# Fitting a nanobody to a MerR family regulator

The target was a MerR family transcriptional regulator from Gammaproteobacteria, or possibly one domain of it. The site was mostly helical, with hydrophobic side chains bordered by an acidic loop and several basic residues.

Target sequence: MQTAKLDEIITGILEEDERFSLGDLCRACCLPAEQLLEMVDEGIIEPLDYQQTTTAWQFAGNSVVRVRTVIRLQQDLGINLAGAALAVELLDEIKVLRGSLRRGEHDH

Starting nanobody: QVQLQESGGGLVQAGSSLRLACAATGSTSGILVIGWYRQAPGKQRGMVAIITILGSLRYADSVKGRFTISRDNAKNTVYLQMNSLKPEDTATYYCHAAAPGRNILDLGFDHYWGQGTQVTVSS

Residues are numbered sequentially along each chain, not by an antibody scheme. All structures and binding effects here were computed, not measured. Each round made replacements in the current lead, the best nanobody so far, and was judged against it.

## CDR3 and its neighbors in CDR2

Round 1 combined S56->H, H96->F, A98->L and L105->I, and was predicted to weaken binding. Binder H56 kept the hydrogen bond to target E18, F96 and L98 lay against target I10, and I105 reached target L91. However, binder Y37, I50 and F109 lost packing on target M1, I13 and D7, respectively, suggesting that added bulk disturbed the surrounding fit.

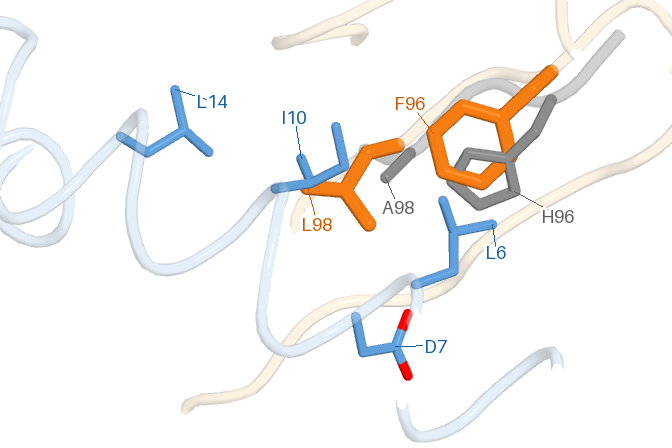
Binder A98->L and H96->F near target L6, I10 and L14, with old side chains gray, new ones orange and target residues blue. Throughout, dashed lines are the polar contacts of just the one model drawn; only those that persist from model to model count as bonds in the text.

In round 2, T52->H with L107->R was expected to reduce affinity. Binder position 52 traded its hydrogen bond to target E18 for packing on target I13 and F20. The leucine had rested on target T69, whereas the arginine sat near target K95, where like charges may have repelled.

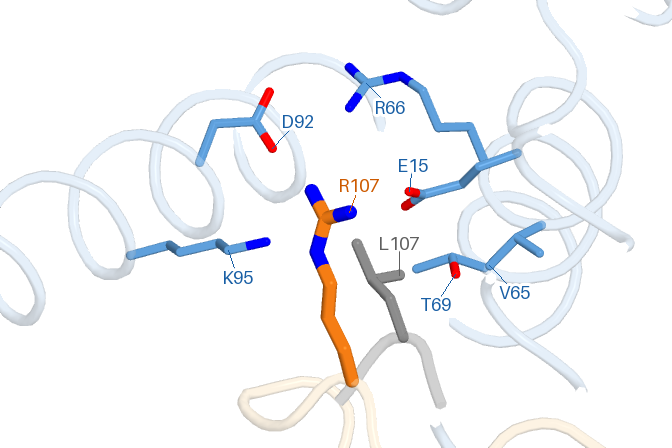
Binder L107->R near target V65, T69 and K95.

Round 3, R102->K, was predicted to be neutral and was not kept. Both residues made a backbone hydrogen bond with target R72, which probably did not depend on the choice of basic side chain.

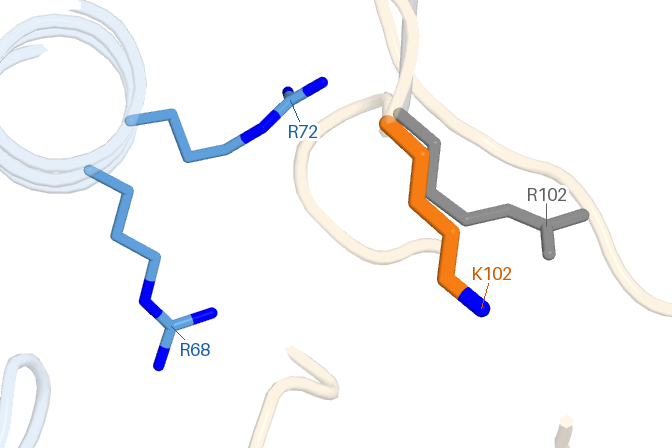
Binder R102->K beside target R68 and R72.

Round 4 paired I53->T with N103->P and was predicted to be deleterious. The smaller, polar threonine lost contact with target F20. Proline met target T69, R72 and L73 where asparagine had no lasting partner, but neighboring binder R102 lost its backbone hydrogen bond. Either loss could have outweighed the new packing.

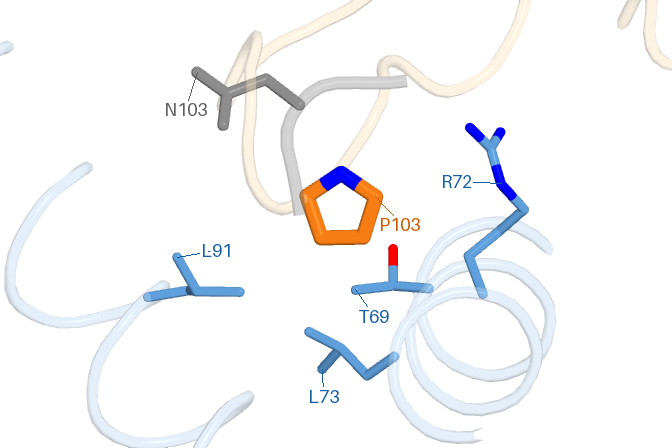
Binder N103->P near target T69, R72 and L73, with the old binder overlaid on the new pose.

## The acidic loop and the helix around target R72

Round 5 tried S56->G and I104->L, with essentially no predicted change in binding, so the current lead stayed. Glycine gave up serine's hydrogen bond to target E18, while leucine retained target R72 and L73 and also reached target D76.

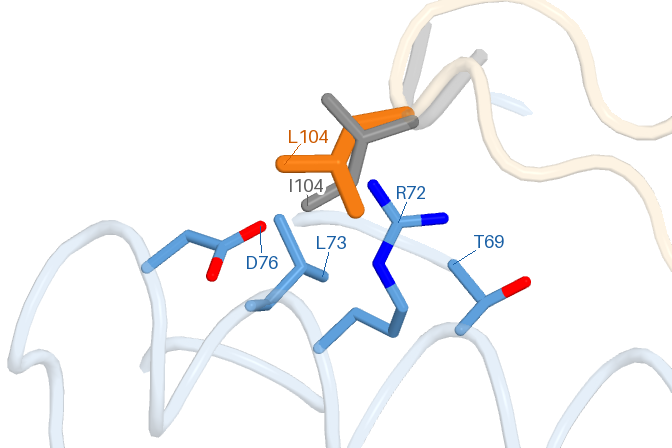
Binder I104->L beside target R72, L73 and D76.

Round 6 tried S56->N and I104->L, which were predicted to strengthen binding and were carried forward. Asparagine still bonded to target E18, and also packed against target D17 and hydrogen-bonded to its backbone. Leucine again covered target R72 and L73. Only binder position 56 differed from round 5, so the amide's polar contacts plausibly explained the advantage over glycine.

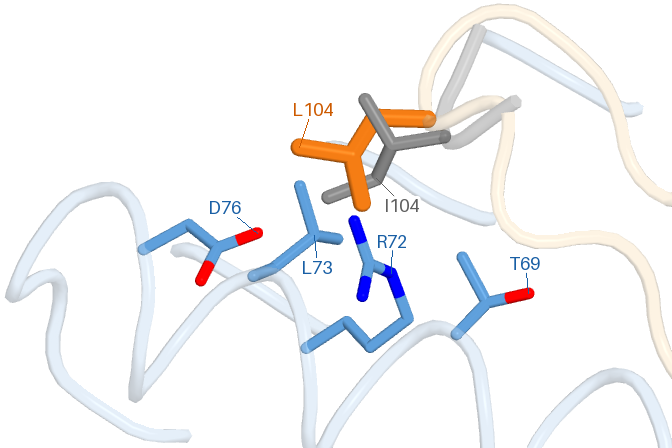
Binder I104->L among target T69, R72, L73 and D76.

## The CDR2 tip and the length of CDR3

Round 7, I53->V, was expected to leave affinity about the same and was not adopted. Valine touched target F20 as isoleucine had, so the extra carbon seemed dispensable.

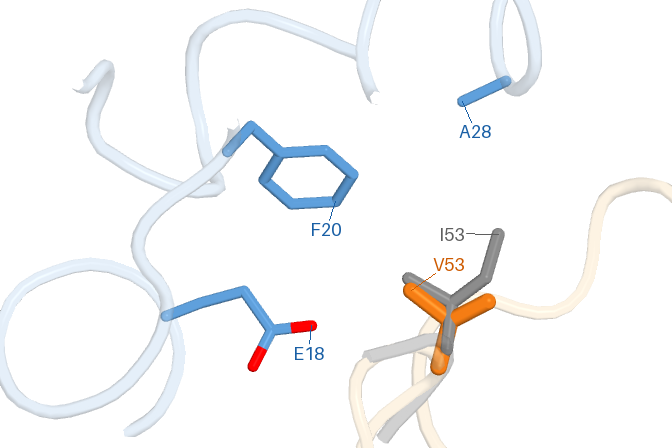
Binder I53->V near target E18, F20 and A28.

With L54->V, N56->Y, A98->V and G108->R, round 8 was predicted to bind much worse. Binder V54 no longer reached target E18, and Y56 leaned on that glutamate without asparagine's hydrogen bonds to the loop. Binder V98 packed more fully on target I10, while R108 only grazed target D7. Lost polar contacts, including binder R58's salt bridge to target E16, were a likely cost.

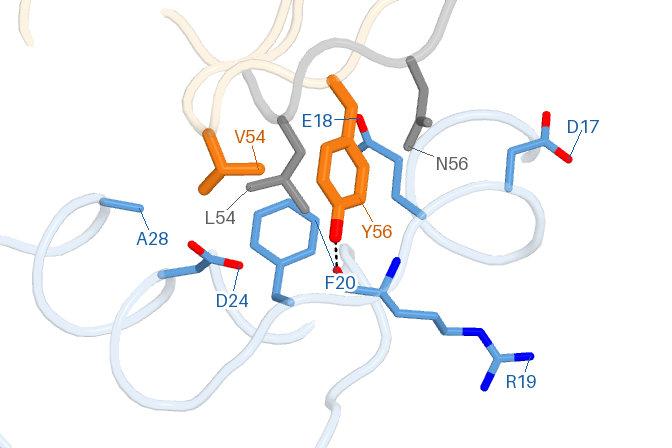
Binder L54->V and N56->Y near target D17, E18, F20 and D24.

In round 9, L54->I and L107->I were predicted to be strongly deleterious. Binder position 54 kept target E18, F20 and D24, while position 107 left target V65 and T69 for K95. Isoleucine branches closer to the backbone and may have fitted poorly, but the contacts did not explain so large a drop.

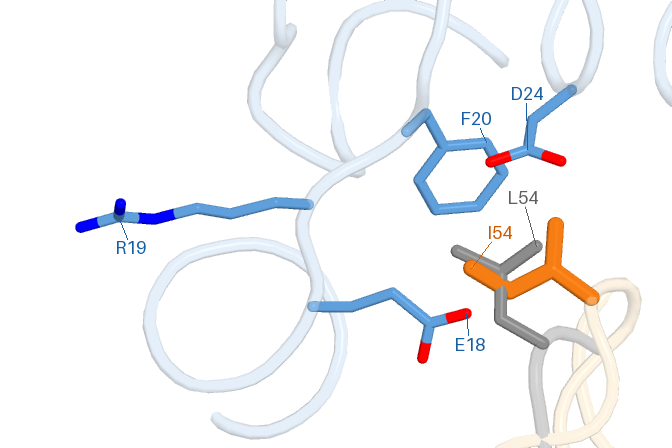
Binder L54->I beside target E18, F20 and D24.

Round 10 introduced L104->I, D106->S, L107->Y and H111->M, and was expected to reduce affinity sharply. Binder I104 lost target R72, S106 had no consistent partner, and Y107 lay on target L91 and K95 instead of V65 and T69. Methionine preserved packing on target L6 but not histidine's hydrogen bond to target D7. These costs could not be separated.

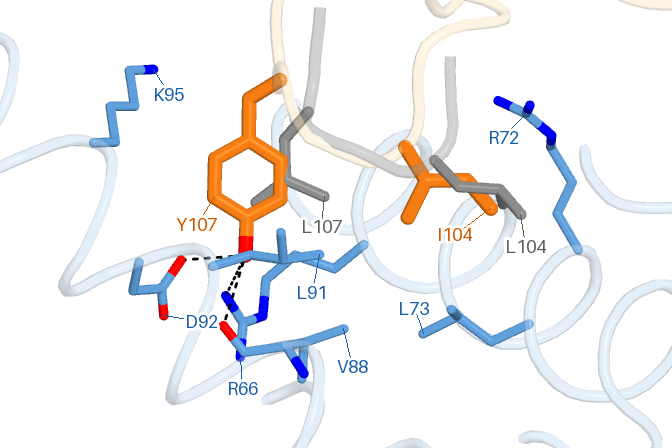
Binder L107->Y and L104->I near target R72, L73, L91 and K95.

P100->L alone, in round 11, was predicted to weaken binding. Leucine touched target V65 and R68 just as proline had, and the backbone hydrogen bond with target R72 shifted from binder R102 to G101. The contacts offered no clear cause.

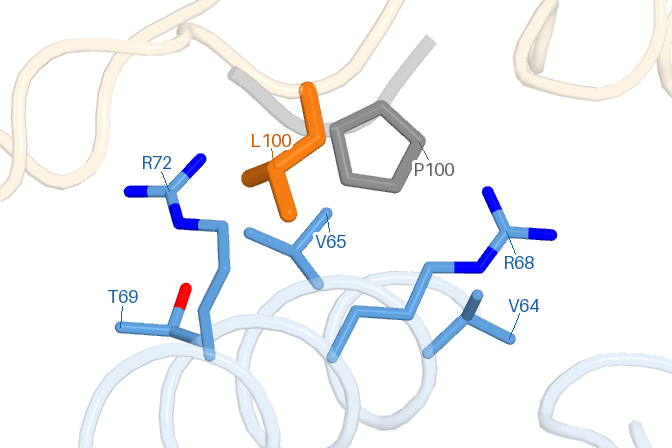
Binder P100->L near target V65, R68 and R72.

Round 12 combined L54->A, R58->D, L105->R and L107->D, for a large predicted loss of affinity. Alanine kept target F20 but fell short of E18 and D24. Reversing the charge at binder position 58 removed salt bridges to target E16 and D17. Binder R105 found no stable partner, and D107 exchanged packing on target V65 and T69 for a salt bridge to target K95, apparently too little compensation.

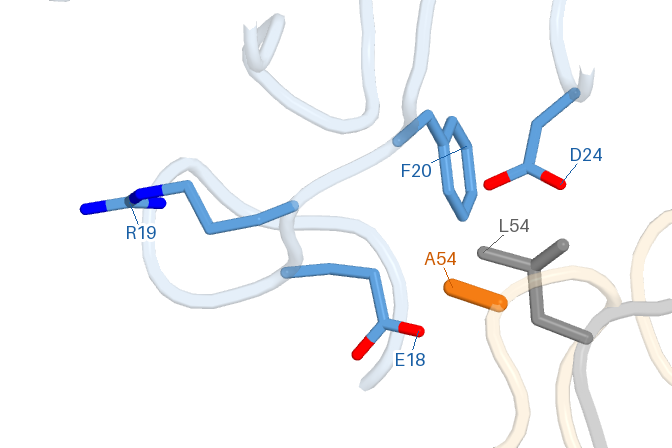
Binder L54->A beside target E18, F20 and D24.

## The loops around target R68 and R72

Round 13 combined G30->S, I53->V, N56->S and P100->L, and was predicted to be beneficial, becoming the current lead. Binder S29, S30 and I31 formed new backbone hydrogen bonds with target R68. Binder position 100 now lay along target R68 and R72, and position 53 moved from target F20 to A28 and V64. The restored binder S56 lost target D17 but kept its bond to E18 and touched target I13.

Alone, I53->V had been predicted neutral and P100->L deleterious, so context evidently mattered. Engaging CDR1 was a plausible reason for the gain, though no single replacement could be credited.

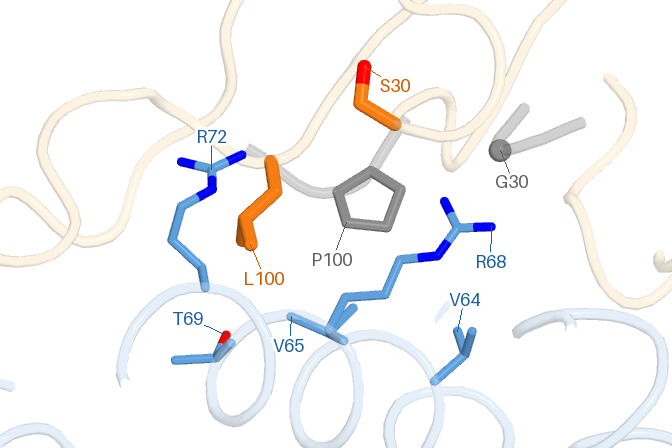
Binder P100->L and G30->S near target V65, R68 and R72.

Round 14 revisited R102->K, which was predicted to be neutral and was set aside. Either residue only brushed target R72, leaving little to gain or lose.

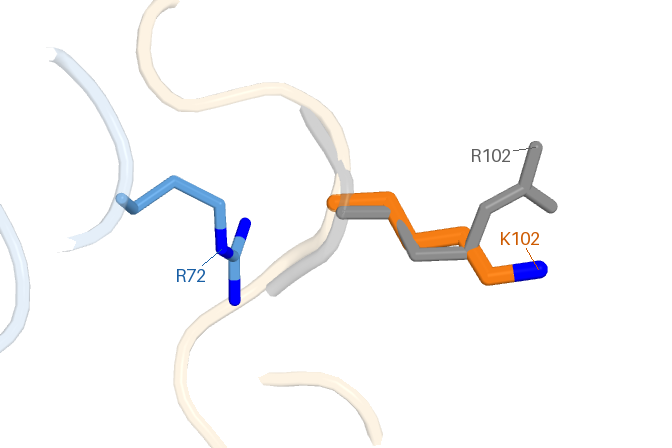
Binder R102->K beside target R72.

Round 15, L100->P with H111->N, was predicted to bind far worse. Proline kept target R68 but lost R72, and binder S29 and I31 lost their backbone bonds with target R68. Asparagine stayed on target L6 without bonding to target D7. Both regions may have contributed.

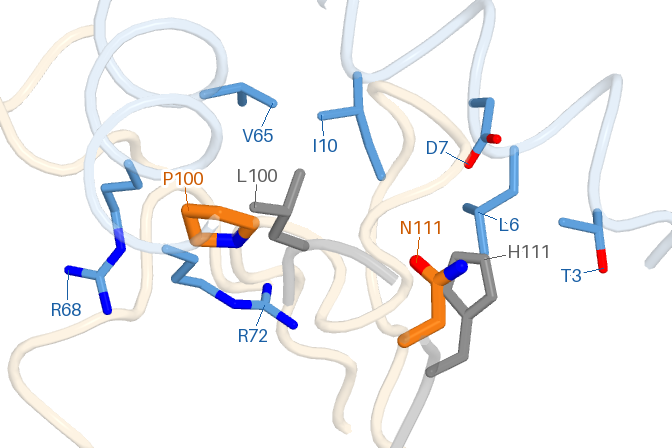
Binder H111->N and L100->P with target L6, D7, R68 and R72.

In round 16, G101->P was expected to enhance affinity and was kept. The position retained its backbone hydrogen bond with target R72, and binder R102 gained one too. Binder L105 settled on target L91, while L107 left that residue and met target R98. Proline restricts the backbone far more than glycine, so it may have held CDR3 in a suitable shape.

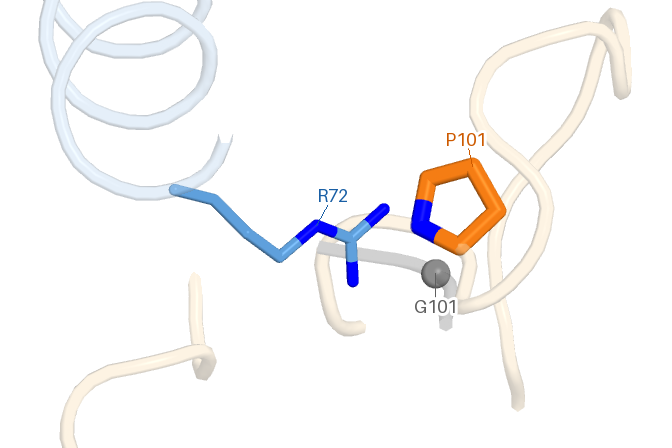
Binder G101->P beside target R72.

## The whole interface

The round 16 design was the best overall and was predicted to bind far better than the start. It carried G30->S, I53->V, P100->L, G101->P and I104->L, and its interface was modelled with confidence.

Final nanobody: QVQLQESGGGLVQAGSSLRLACAATGSTSSILVIGWYRQAPGKQRGMVAIITVLGSLRYADSVKGRFTISRDNAKNTVYLQMNSLKPEDTATYYCHAAALPRNLLDLGFDHYWGQGTQVTVSS

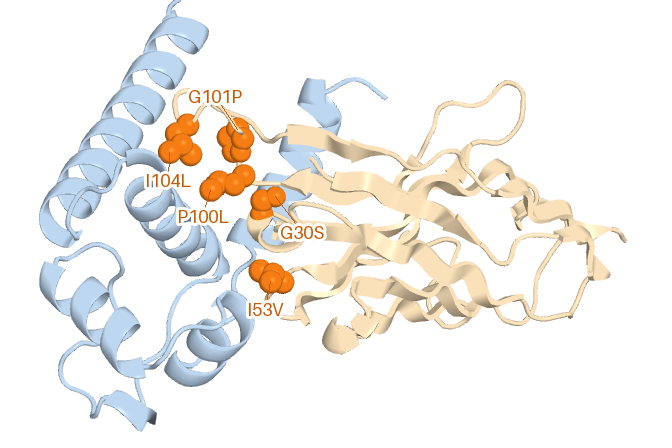
The final complex, with the target pale blue, the binder pale orange and side chains that differ from the start as orange spheres.

The predictions favored broad hydrophobic coverage. Binder V33, Y37, I50, F109 and W113 covered the target's L6, I10, I13 and L14 surface, while V53 and L54 filled the patch around target F20, A28 and V64. Polar partners suited the acidic edges: binder H111 for target D7, a serine or asparagine at 56 for target E18, and positive R58 for target E16. Target R68 and R72 were best served by backbone hydrogen bonds from CDR1 and CDR3, with proline at binder position 101 and leucines at 100 and 104, although L100 was favored only alongside other changes. Binder position 102 accepted arginine or lysine.

The predictions disfavored every design that replaced binder L54, L107 or H111, put a polar residue at 53, or reversed the charge at 58. Those changes always came with others, so they were reasons for caution rather than individually established penalties.